# Editing a minibinder against a DUF1643 domain-containing protein

The target was a DUF1643 domain-containing protein.

Target sequence: MNDGAAHDPGGKVRLPLMAGVKGDATFSADGRYRQLMRRWTGETFPERYILFIGMNPSTADATVNDPTCAREWTFAQREGYSAMVKANVGDYRATDPKMLLAPGVIAVSDANLPAIRAAAAGADFVVLCHGKLNKALAPAGKAIVEALKADGVELWCFGTNADGSPKHPLYLRLDTPLVRFEG

Starting binder: SLTKEEMLKKIDEIREKVREEMKEVDKNDLDGSLDYFKDAFALIYVTIFDESHEIIDKVVDLLEELLKKAEESPFEETVKAADKFFEDAKKTVQ

A model of the two together, with the target as the first chain:
């Protein structure tokens, strides 16, 4: 098991986990990819959780938080959950999404979609909240929606942008409701 | 948690950071400018995280206004709108 230290995704905003909140994460062996990250309160990860699906992992990891993950936790608490799981359309770790287009970068590992399907199967809510995807990730975004619908998973979001993409949670008012994702 | 004075000081520091970053932005790359505003908001969010949901939501509304203005406006007007955003954010947390 590795903690992802072999790869530095960049980023300037590193936060401690909030008081009483525990975390872990799943990384590829070389640390370049993070498939899942968890947050919870209590001694052990509880049975009930909400899954958020973002664009790509940035600064947050097992013990490091970032503003997006902190906001998602606030939304999870609003819905009555003491646990969340975070996955992403692309699992390559980078704080600047333009790095996903750099020569030699593979934005999505083969492990990502299976991890998402497993996490979604156990979640009470599966929330798409990745915003507009860059072109490196658009096919993967479509594949995830198709796979989860084929699994019978109900998809949710915080509303959609004009282009139909699910809204990113950091820039939303706390009173923004969860709604079914149609797309 | 931060005092009001500390929050205002940090918002001013973020404002200066954005001003410096925008001096180096390619004026033909508007997406780069929007990224600086979103990054600035992430830092503001961390600064005001302990404030009420109403205060945080007001600053969210201000960011939305800035992003819309930036998409509709030339670079120089966008810079002025960013200054207004920071002033209004400070007023909101006072």
């Amino acid at each position: 098991m590795n903690d992802g230290a072999a790869h530095d995704p960049g980023g300037k905003v590193r936060l401690p986990l909030m008081a009483g909140v525990k975390g872990d994460a799943t990384f590829s062996a070389d640390g370049r990819y993070r498939q899942l990250m968890r947050r919870w309160t209590g001694e052990t990860f509880p049975e009930r959780y909400i899954l958020f699906i973002g664009m790509n992992p940035s600064t947050a990891d097992a013990t490091v938080n970032d503003p997006t993950c902190a906001r998602e936790w606030t939304f999870a608490q609003r819905e009555g959950y003491s646990a969340m799981v975070k996955a992403n359309v692309g699992d390559y770790r980078a704080t600047d999404p333009k790095m996903l287009l750099a020569p030699g970068v593979i934005a999505v590992s083969d492990a990502n979609l299976p991890a998402i399907r497993a996490a979604a199967a156990g979640a009470d809510f599966v929330v798409l909240c990745h915003g507009k995807l860059n072109k490196a990730l658009a096919p993967a975004g479509k594949a995830i929606v198709e796979a989860l619908k084929a699994d019978g998973v109900e998809l949710w979001c915080f509303g959609t942008n004009a282009d139909g993409s699910p809204k990113h949670p950091l820039y939303l008012r706390l009173d923004t409701p969860l709604v079914r994702f149609e797309g | 948690s931060l005092t009001k004075e500390e929050m205002l000081k940090k918002i001013d520091e973020i404002r200066e950071k954005v001003r410096e970053e925008m001096k180096e932005v390619d004026k033909n790359d508007l997406d780069g400018s929007l990224d600086y505003f979103k990054d600035a908001f992430a830092l503001i969010y961390v600064t005001i995280f302990d404030e009420s949901h109403e205060i945080i939501d007001k600053v969210v509304d201000l960011l939305e206004e800035l992003l819309k203005k930036a998409e509709e406006s030339p670079f120089e007007e966008t810079v002025k709108a960013a200054d207004k955003f920071f002033e209004d954010a400070k007023k909101t947390v006072q």

Every structure and binding effect described here was computed, and none was measured.

## Side chains along the second and third helices

Round 1 put leucine in place of both Phe41 and Val46 on the binder's second helix. Phe41 had rested against the target's Leu170 and Tyr171, and Val46 against its Leu15 and Pro67. In the prediction, the pair seemed to hurt binding badly. No reliable bound arrangement emerged. Both sites stayed hydrophobic, so shape was probably at fault.

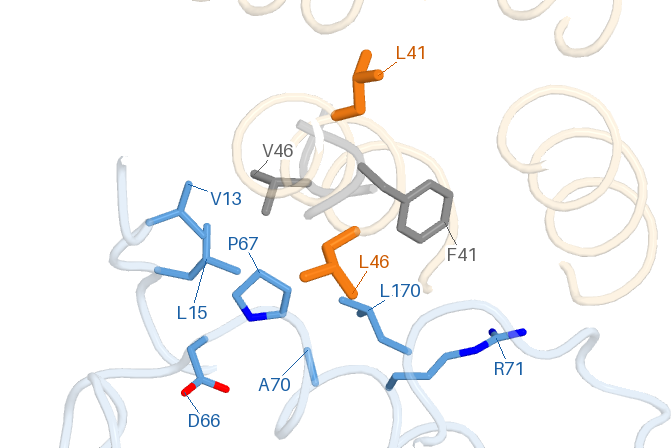
Leucine in place of binder Phe41 and Val46 near target Leu15, Pro67 and Leu170, with old side chains gray, new ones orange and target residues blue. The close-ups each come from a single predicted structure, whose polar contacts are dashed; some don't hold up in repeat predictions, and the text doesn't count them.

Round 2 tried glutamine in place of Lys38, which lay against target Tyr171, and asparagine in place of Asp61, which formed a salt bridge with target Arg173. The prediction classed this mutant as strongly affinity-reducing. Its placement was uncertain. Neutral asparagine cannot keep a salt bridge, though either edit could have been responsible.

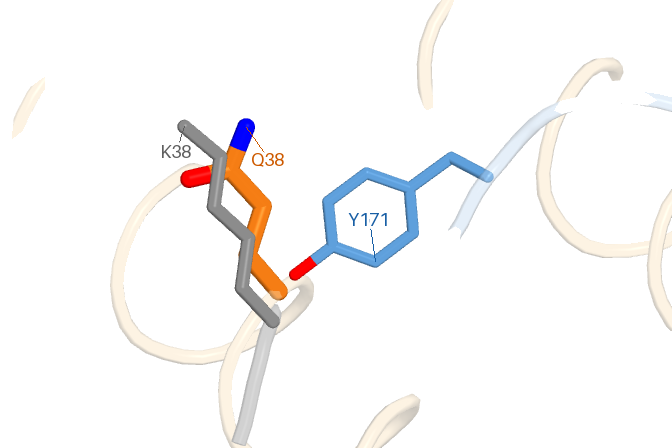
Glutamine in place of binder Lys38, beside target Tyr171.

Round 3 placed isoleucine in place of Leu43 and leucine in place of His53, residues that touched the target's Val13 and Leu174, respectively. Computed against the working design, the outcome was strongly negative for binding. With no dependable complex, the cause stayed open.

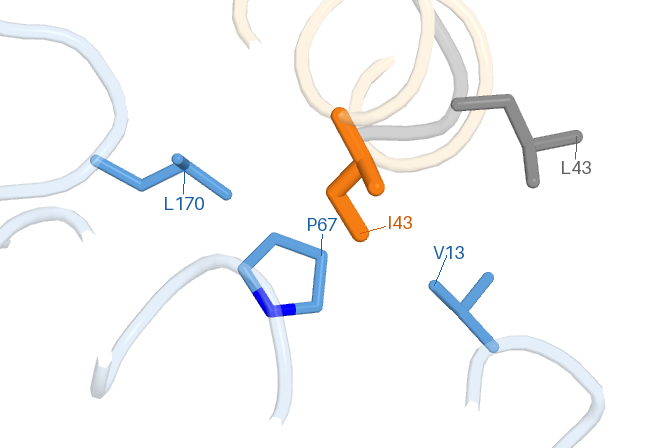
Isoleucine in place of binder Leu43, overlaid on the earlier pose near target Val13.

Round 4 combined glutamine in place of Lys17, which had no steady target contact, with lysine in place of Tyr45, which met the target's Pro67, Arg71 and Leu170. Against the target, this variant showed a large predicted loss in affinity. It could not be placed reliably. Trading a broad ring for a positive charge beside an arginine was a plausible cause.

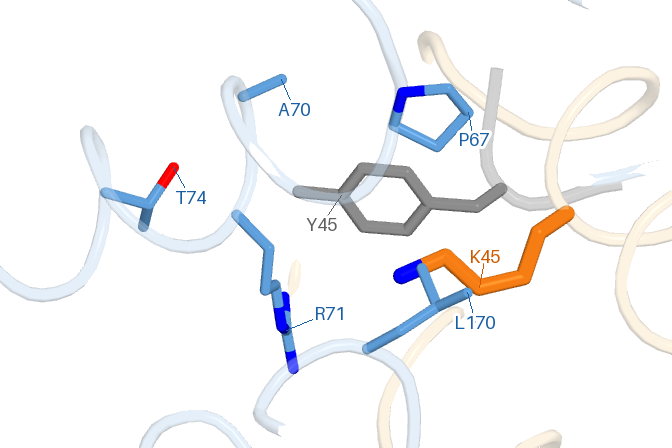
Lysine in place of binder Tyr45, near target Pro67, Arg71 and Leu170.

Round 5 made one edit on the third helix, glutamine in place of His53, next to target Leu174. With it, the binder was expected to bind far worse. No trustworthy pose remained to show why glutamine fitted so poorly.

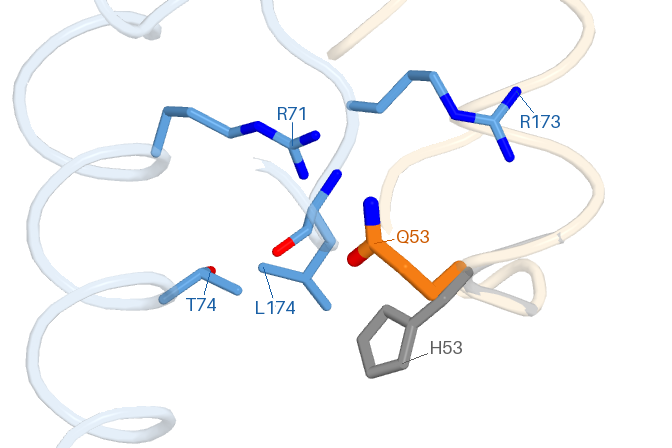
Glutamine in place of binder His53, overlaid on the earlier pose near target Thr74 and Leu174.

## The first helix

Round 6 put tyrosine in place of Lys17 and methionine in place of Glu21, neither in steady contact with the target. When modelled, the pair seemed to hurt binding severely. The new residues made no steady contact either, so the interface did not explain the loss.

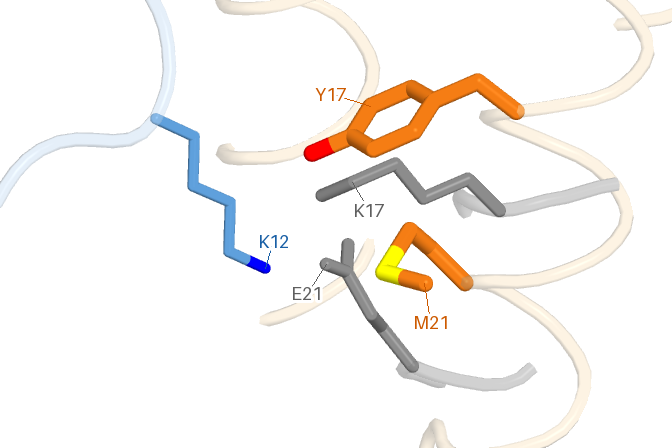
Tyrosine in place of binder Lys17 and methionine in place of Glu21, with target Lys12.

## Around target Pro67 and the Leu170 to Asp175 loop

Round 7 tried threonine in place of Val60, which nestled against the target's Leu172 and Arg173. The mutant was predicted to be strongly affinity-reducing. Threonine kept both neighbors, while binder Asp57 gained packing against target Leu174 and lost its salt bridge to target Arg71. Threonine is about valine's size, so its hydroxyl was probably unwelcome at a packed site.

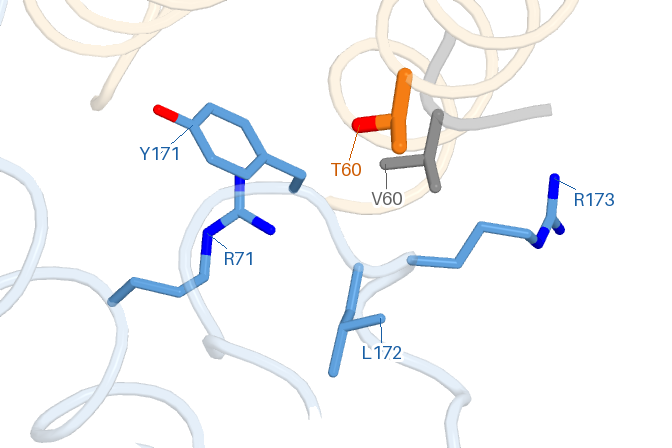
Threonine in place of binder Val60, beside target Leu172 and Arg173.

Round 8 put isoleucine in place of both Ala42 and Leu43, which touched the target's Pro67 and Val13, respectively. Relative to the working design, the computed outcome was sharply negative. Ile42 met target Leu170, Ile43 had no steady partner, and binder Phe49 reached target Leu15. The binder's Tyr45 and Val46 lost target Arg71 and Pro67, respectively, and its Asp57 lost the salt bridge to target Arg173. Such scattered changes suggested that the binder had shifted.

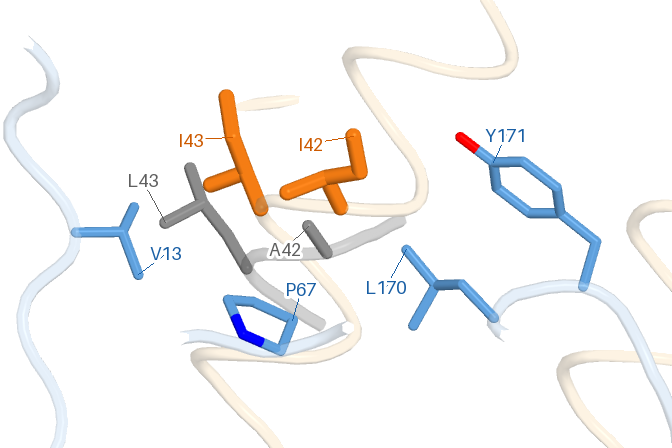
Isoleucine in place of binder Ala42 and Leu43, near target Val13, Pro67 and Leu170.

Round 9 paired glycine in place of Ala42, beside target Pro67, with valine in place of Asp57. That aspartate formed salt bridges with the target's Arg71 and Arg173 and a hydrogen bond to its Leu174 backbone, though it sat near the like-charged target Asp175. The variant showed a large computed loss in affinity. No clear pose emerged. Valine cannot make those polar contacts, and glycine may also have loosened the helix.

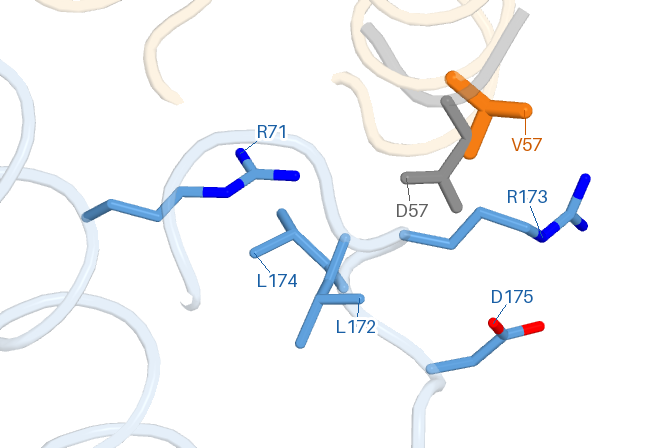
Valine in place of binder Asp57, near target Arg71, Arg173 and Leu174.

Round 10 used alanine in place of Leu43, next to target Val13, and tryptophan in place of Tyr45, among the target's Pro67, Arg71 and Leu170. With these edits, the binder was predicted to bind much worse. Its position was unresolved. The larger ring may not have fitted, although it was not tested alone.

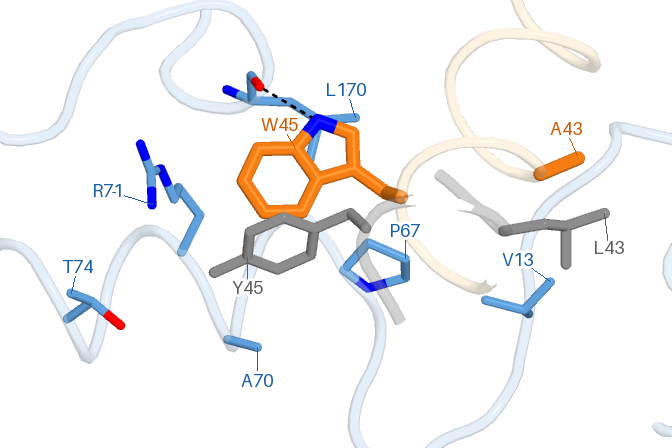
Tryptophan in place of binder Tyr45 and alanine in place of Leu43, near target Val13, Pro67 and Arg71.

Round 11 put phenylalanine in place of Val46, against the target's Leu15 and Pro67. The edit seemed to hurt predicted binding greatly. The ring kept both contacts and added the target's Asp66 and Ala70, perhaps crowding a space better suited to valine.

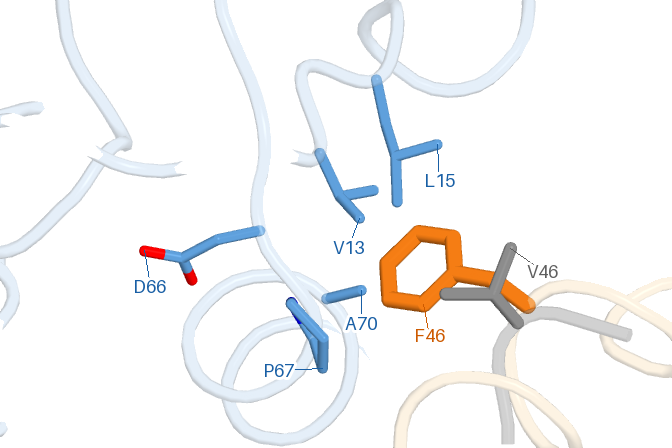
Phenylalanine in place of binder Val46, among target Leu15, Asp66, Pro67 and Ala70.

## Beside target Leu170 and Tyr171

Round 12 tried glutamine in place of Glu64, a third-helix residue with no steady target contact. The prediction classed it as affinity-enhancing, and it became the working design. Gln64 formed a hydrogen bond to the backbone of target Tyr171. Its amide can donate a hydrogen bond where charged glutamate cannot, which likely explained the gain.

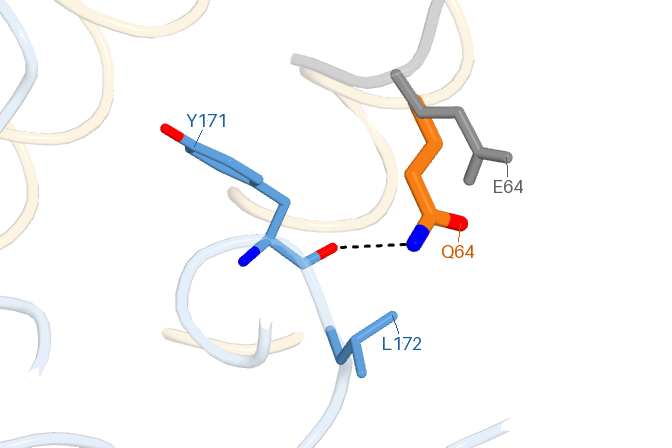
Glutamine in place of binder Glu64, beside target Tyr171 and Leu172.

Round 13 put leucine in place of Ala42, which now only grazed the target's Gly10, Pro67 and Leu170. Computed against the new working design, the result was strongly negative for binding. Leucine pressed on the latter two, but binder Val46 lost target Pro67. As with isoleucine, extra bulk here may have propped the surfaces apart.

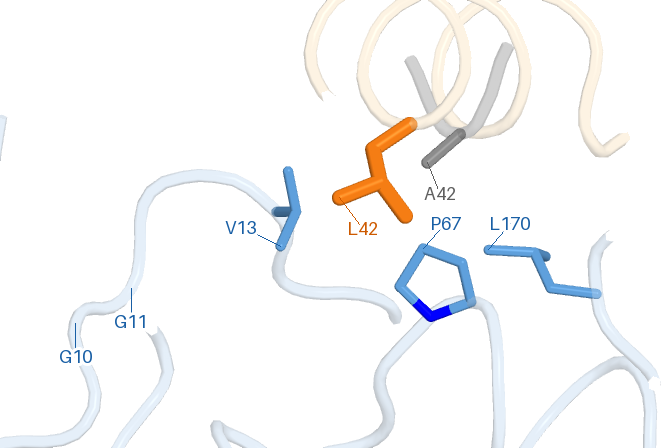
Leucine in place of binder Ala42, near target Gly10, Pro67 and Leu170.

Round 14 used isoleucine in place of Lys38, alongside target Tyr171. The variant showed a predicted loss in affinity. Isoleucine kept that contact, and binder Val60 also reached the tyrosine, so the contacts offered no clear explanation. Lysine's flexible chain may simply have followed the ring better.

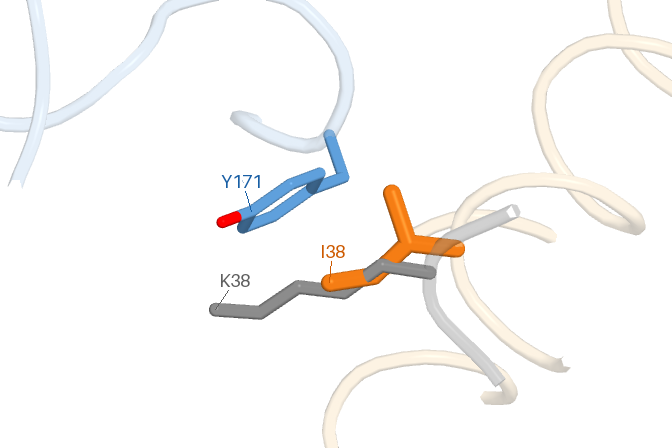
Isoleucine in place of binder Lys38, beside target Tyr171.

## The binder loop near target Met18

Round 15 put isoleucine in place of both Ser33, which had no steady target contact, and Phe49, a loop residue resting on the target's Met18 and Ala70. With both edits, the binder was expected to bind better, and both were carried forward. Ile33 found no steady partner, and Ile49 only brushed those two target residues. The contacts did not explain the gain, and neither edit could be credited alone.

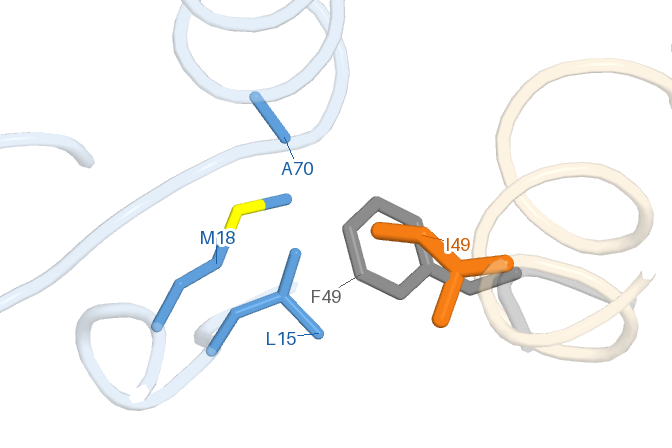
Isoleucine in place of binder Phe49, near target Leu15, Met18 and Ala70.

## Around target Arg71 and Leu174

Round 16 combined serine in place of Tyr45, against the target's Pro67, Arg71 and Leu170, with alanine in place of Val60, against its Leu172 and Arg173. In the prediction, this seemed to hurt binding badly. No convincing complex formed, probably because shrinking both side chains removed too much packing surface.

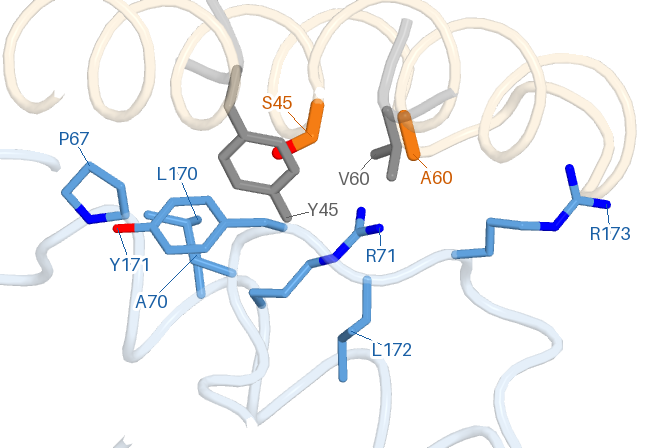
Serine in place of binder Tyr45 and alanine in place of Val60, near target Pro67, Arg71, Leu172 and Arg173.

Round 17 tried leucine in place of Asp57, which still paired with target Arg71 and bonded to the backbone of target Leu174. The mutant was classed as strongly affinity-reducing in the prediction. Its pose was unreliable, but this single edit suggested that the aspartate's polar contacts outweighed any repulsion from target Asp175.

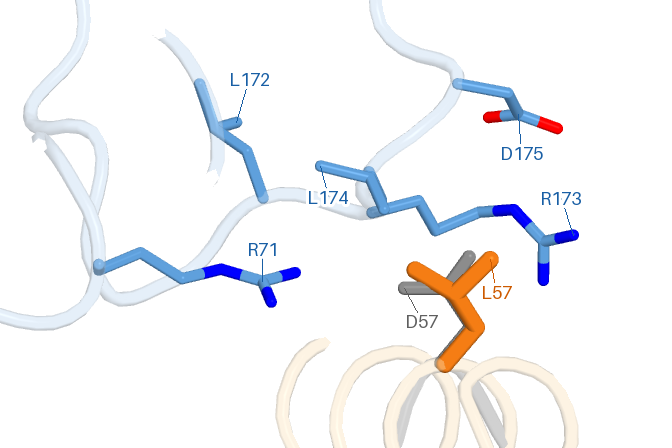
Leucine in place of binder Asp57, overlaid on the earlier pose near target Arg71, Leu174 and Asp175.

Round 18 put alanine in place of Leu43, beside target Val13, and asparagine in place of His53, beside target Leu174. The computed outcome was roughly flat for binding, and the working design stayed unchanged. Ala43 lost its contact, Asn53 kept its own, and binder Ile49 settled against target Met18. Leu43 therefore looked dispensable in this setting, though the edits could have offset each other.

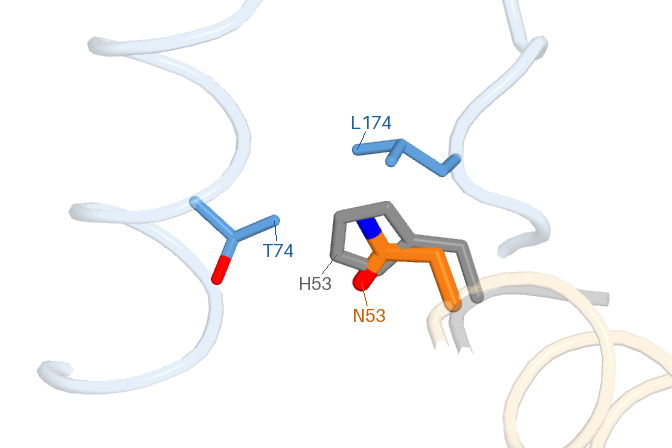
Asparagine in place of binder His53, near target Thr74 and Leu174.

## What this target wants from a binder

The best design carried glutamine in place of Glu64 and isoleucine in place of both Ser33 and Phe49. It was predicted to bind far better than the start, with a confidently modelled interface.

Best design: SLTKEEMLKKIDEIREKVREEMKEVDKNDLDGILDYFKDAFALIYVTIIDESHEIIDKVVDLLQELLKKAEESPFEETVKAADKFFEDAKKTVQ

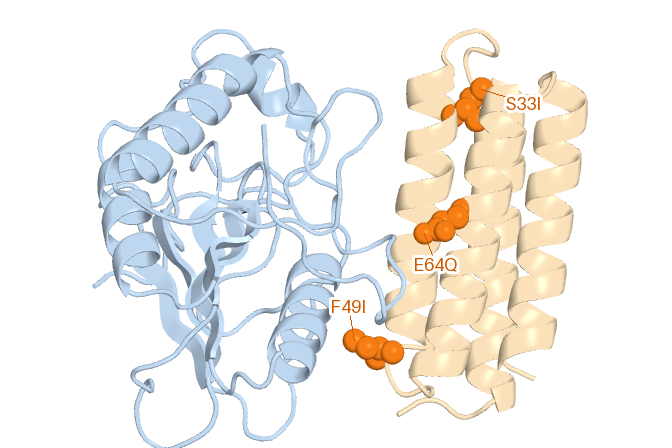
The whole final complex, with the target pale blue, the binder pale orange and side chains that differ from the start as orange spheres.

On the binder's second helix, the predictions favored aromatic Phe41 and Tyr45 against the target's Leu170, with small Ala42 and compact Val46 beside its Pro67. Binder Lys38 suited target Tyr171, and binder Asp39, never edited, paired with target Lys12 in the final model.

On the third helix, they favored acidic Asp57 and Asp61 facing the target's Arg71 and Arg173, nonpolar Val60 against its Leu172, and the Gln64 amide at its Tyr171 backbone. Binder position 53 accepted histidine or, in one paired edit, asparagine, but fared poorly with glutamine.

The predictions argued against adding bulk at binder positions 42 or 46, putting a hydroxyl at 60, or making 57 hydrophobic. Every variant lacking Tyr45 also fared far worse, though each carried a second edit.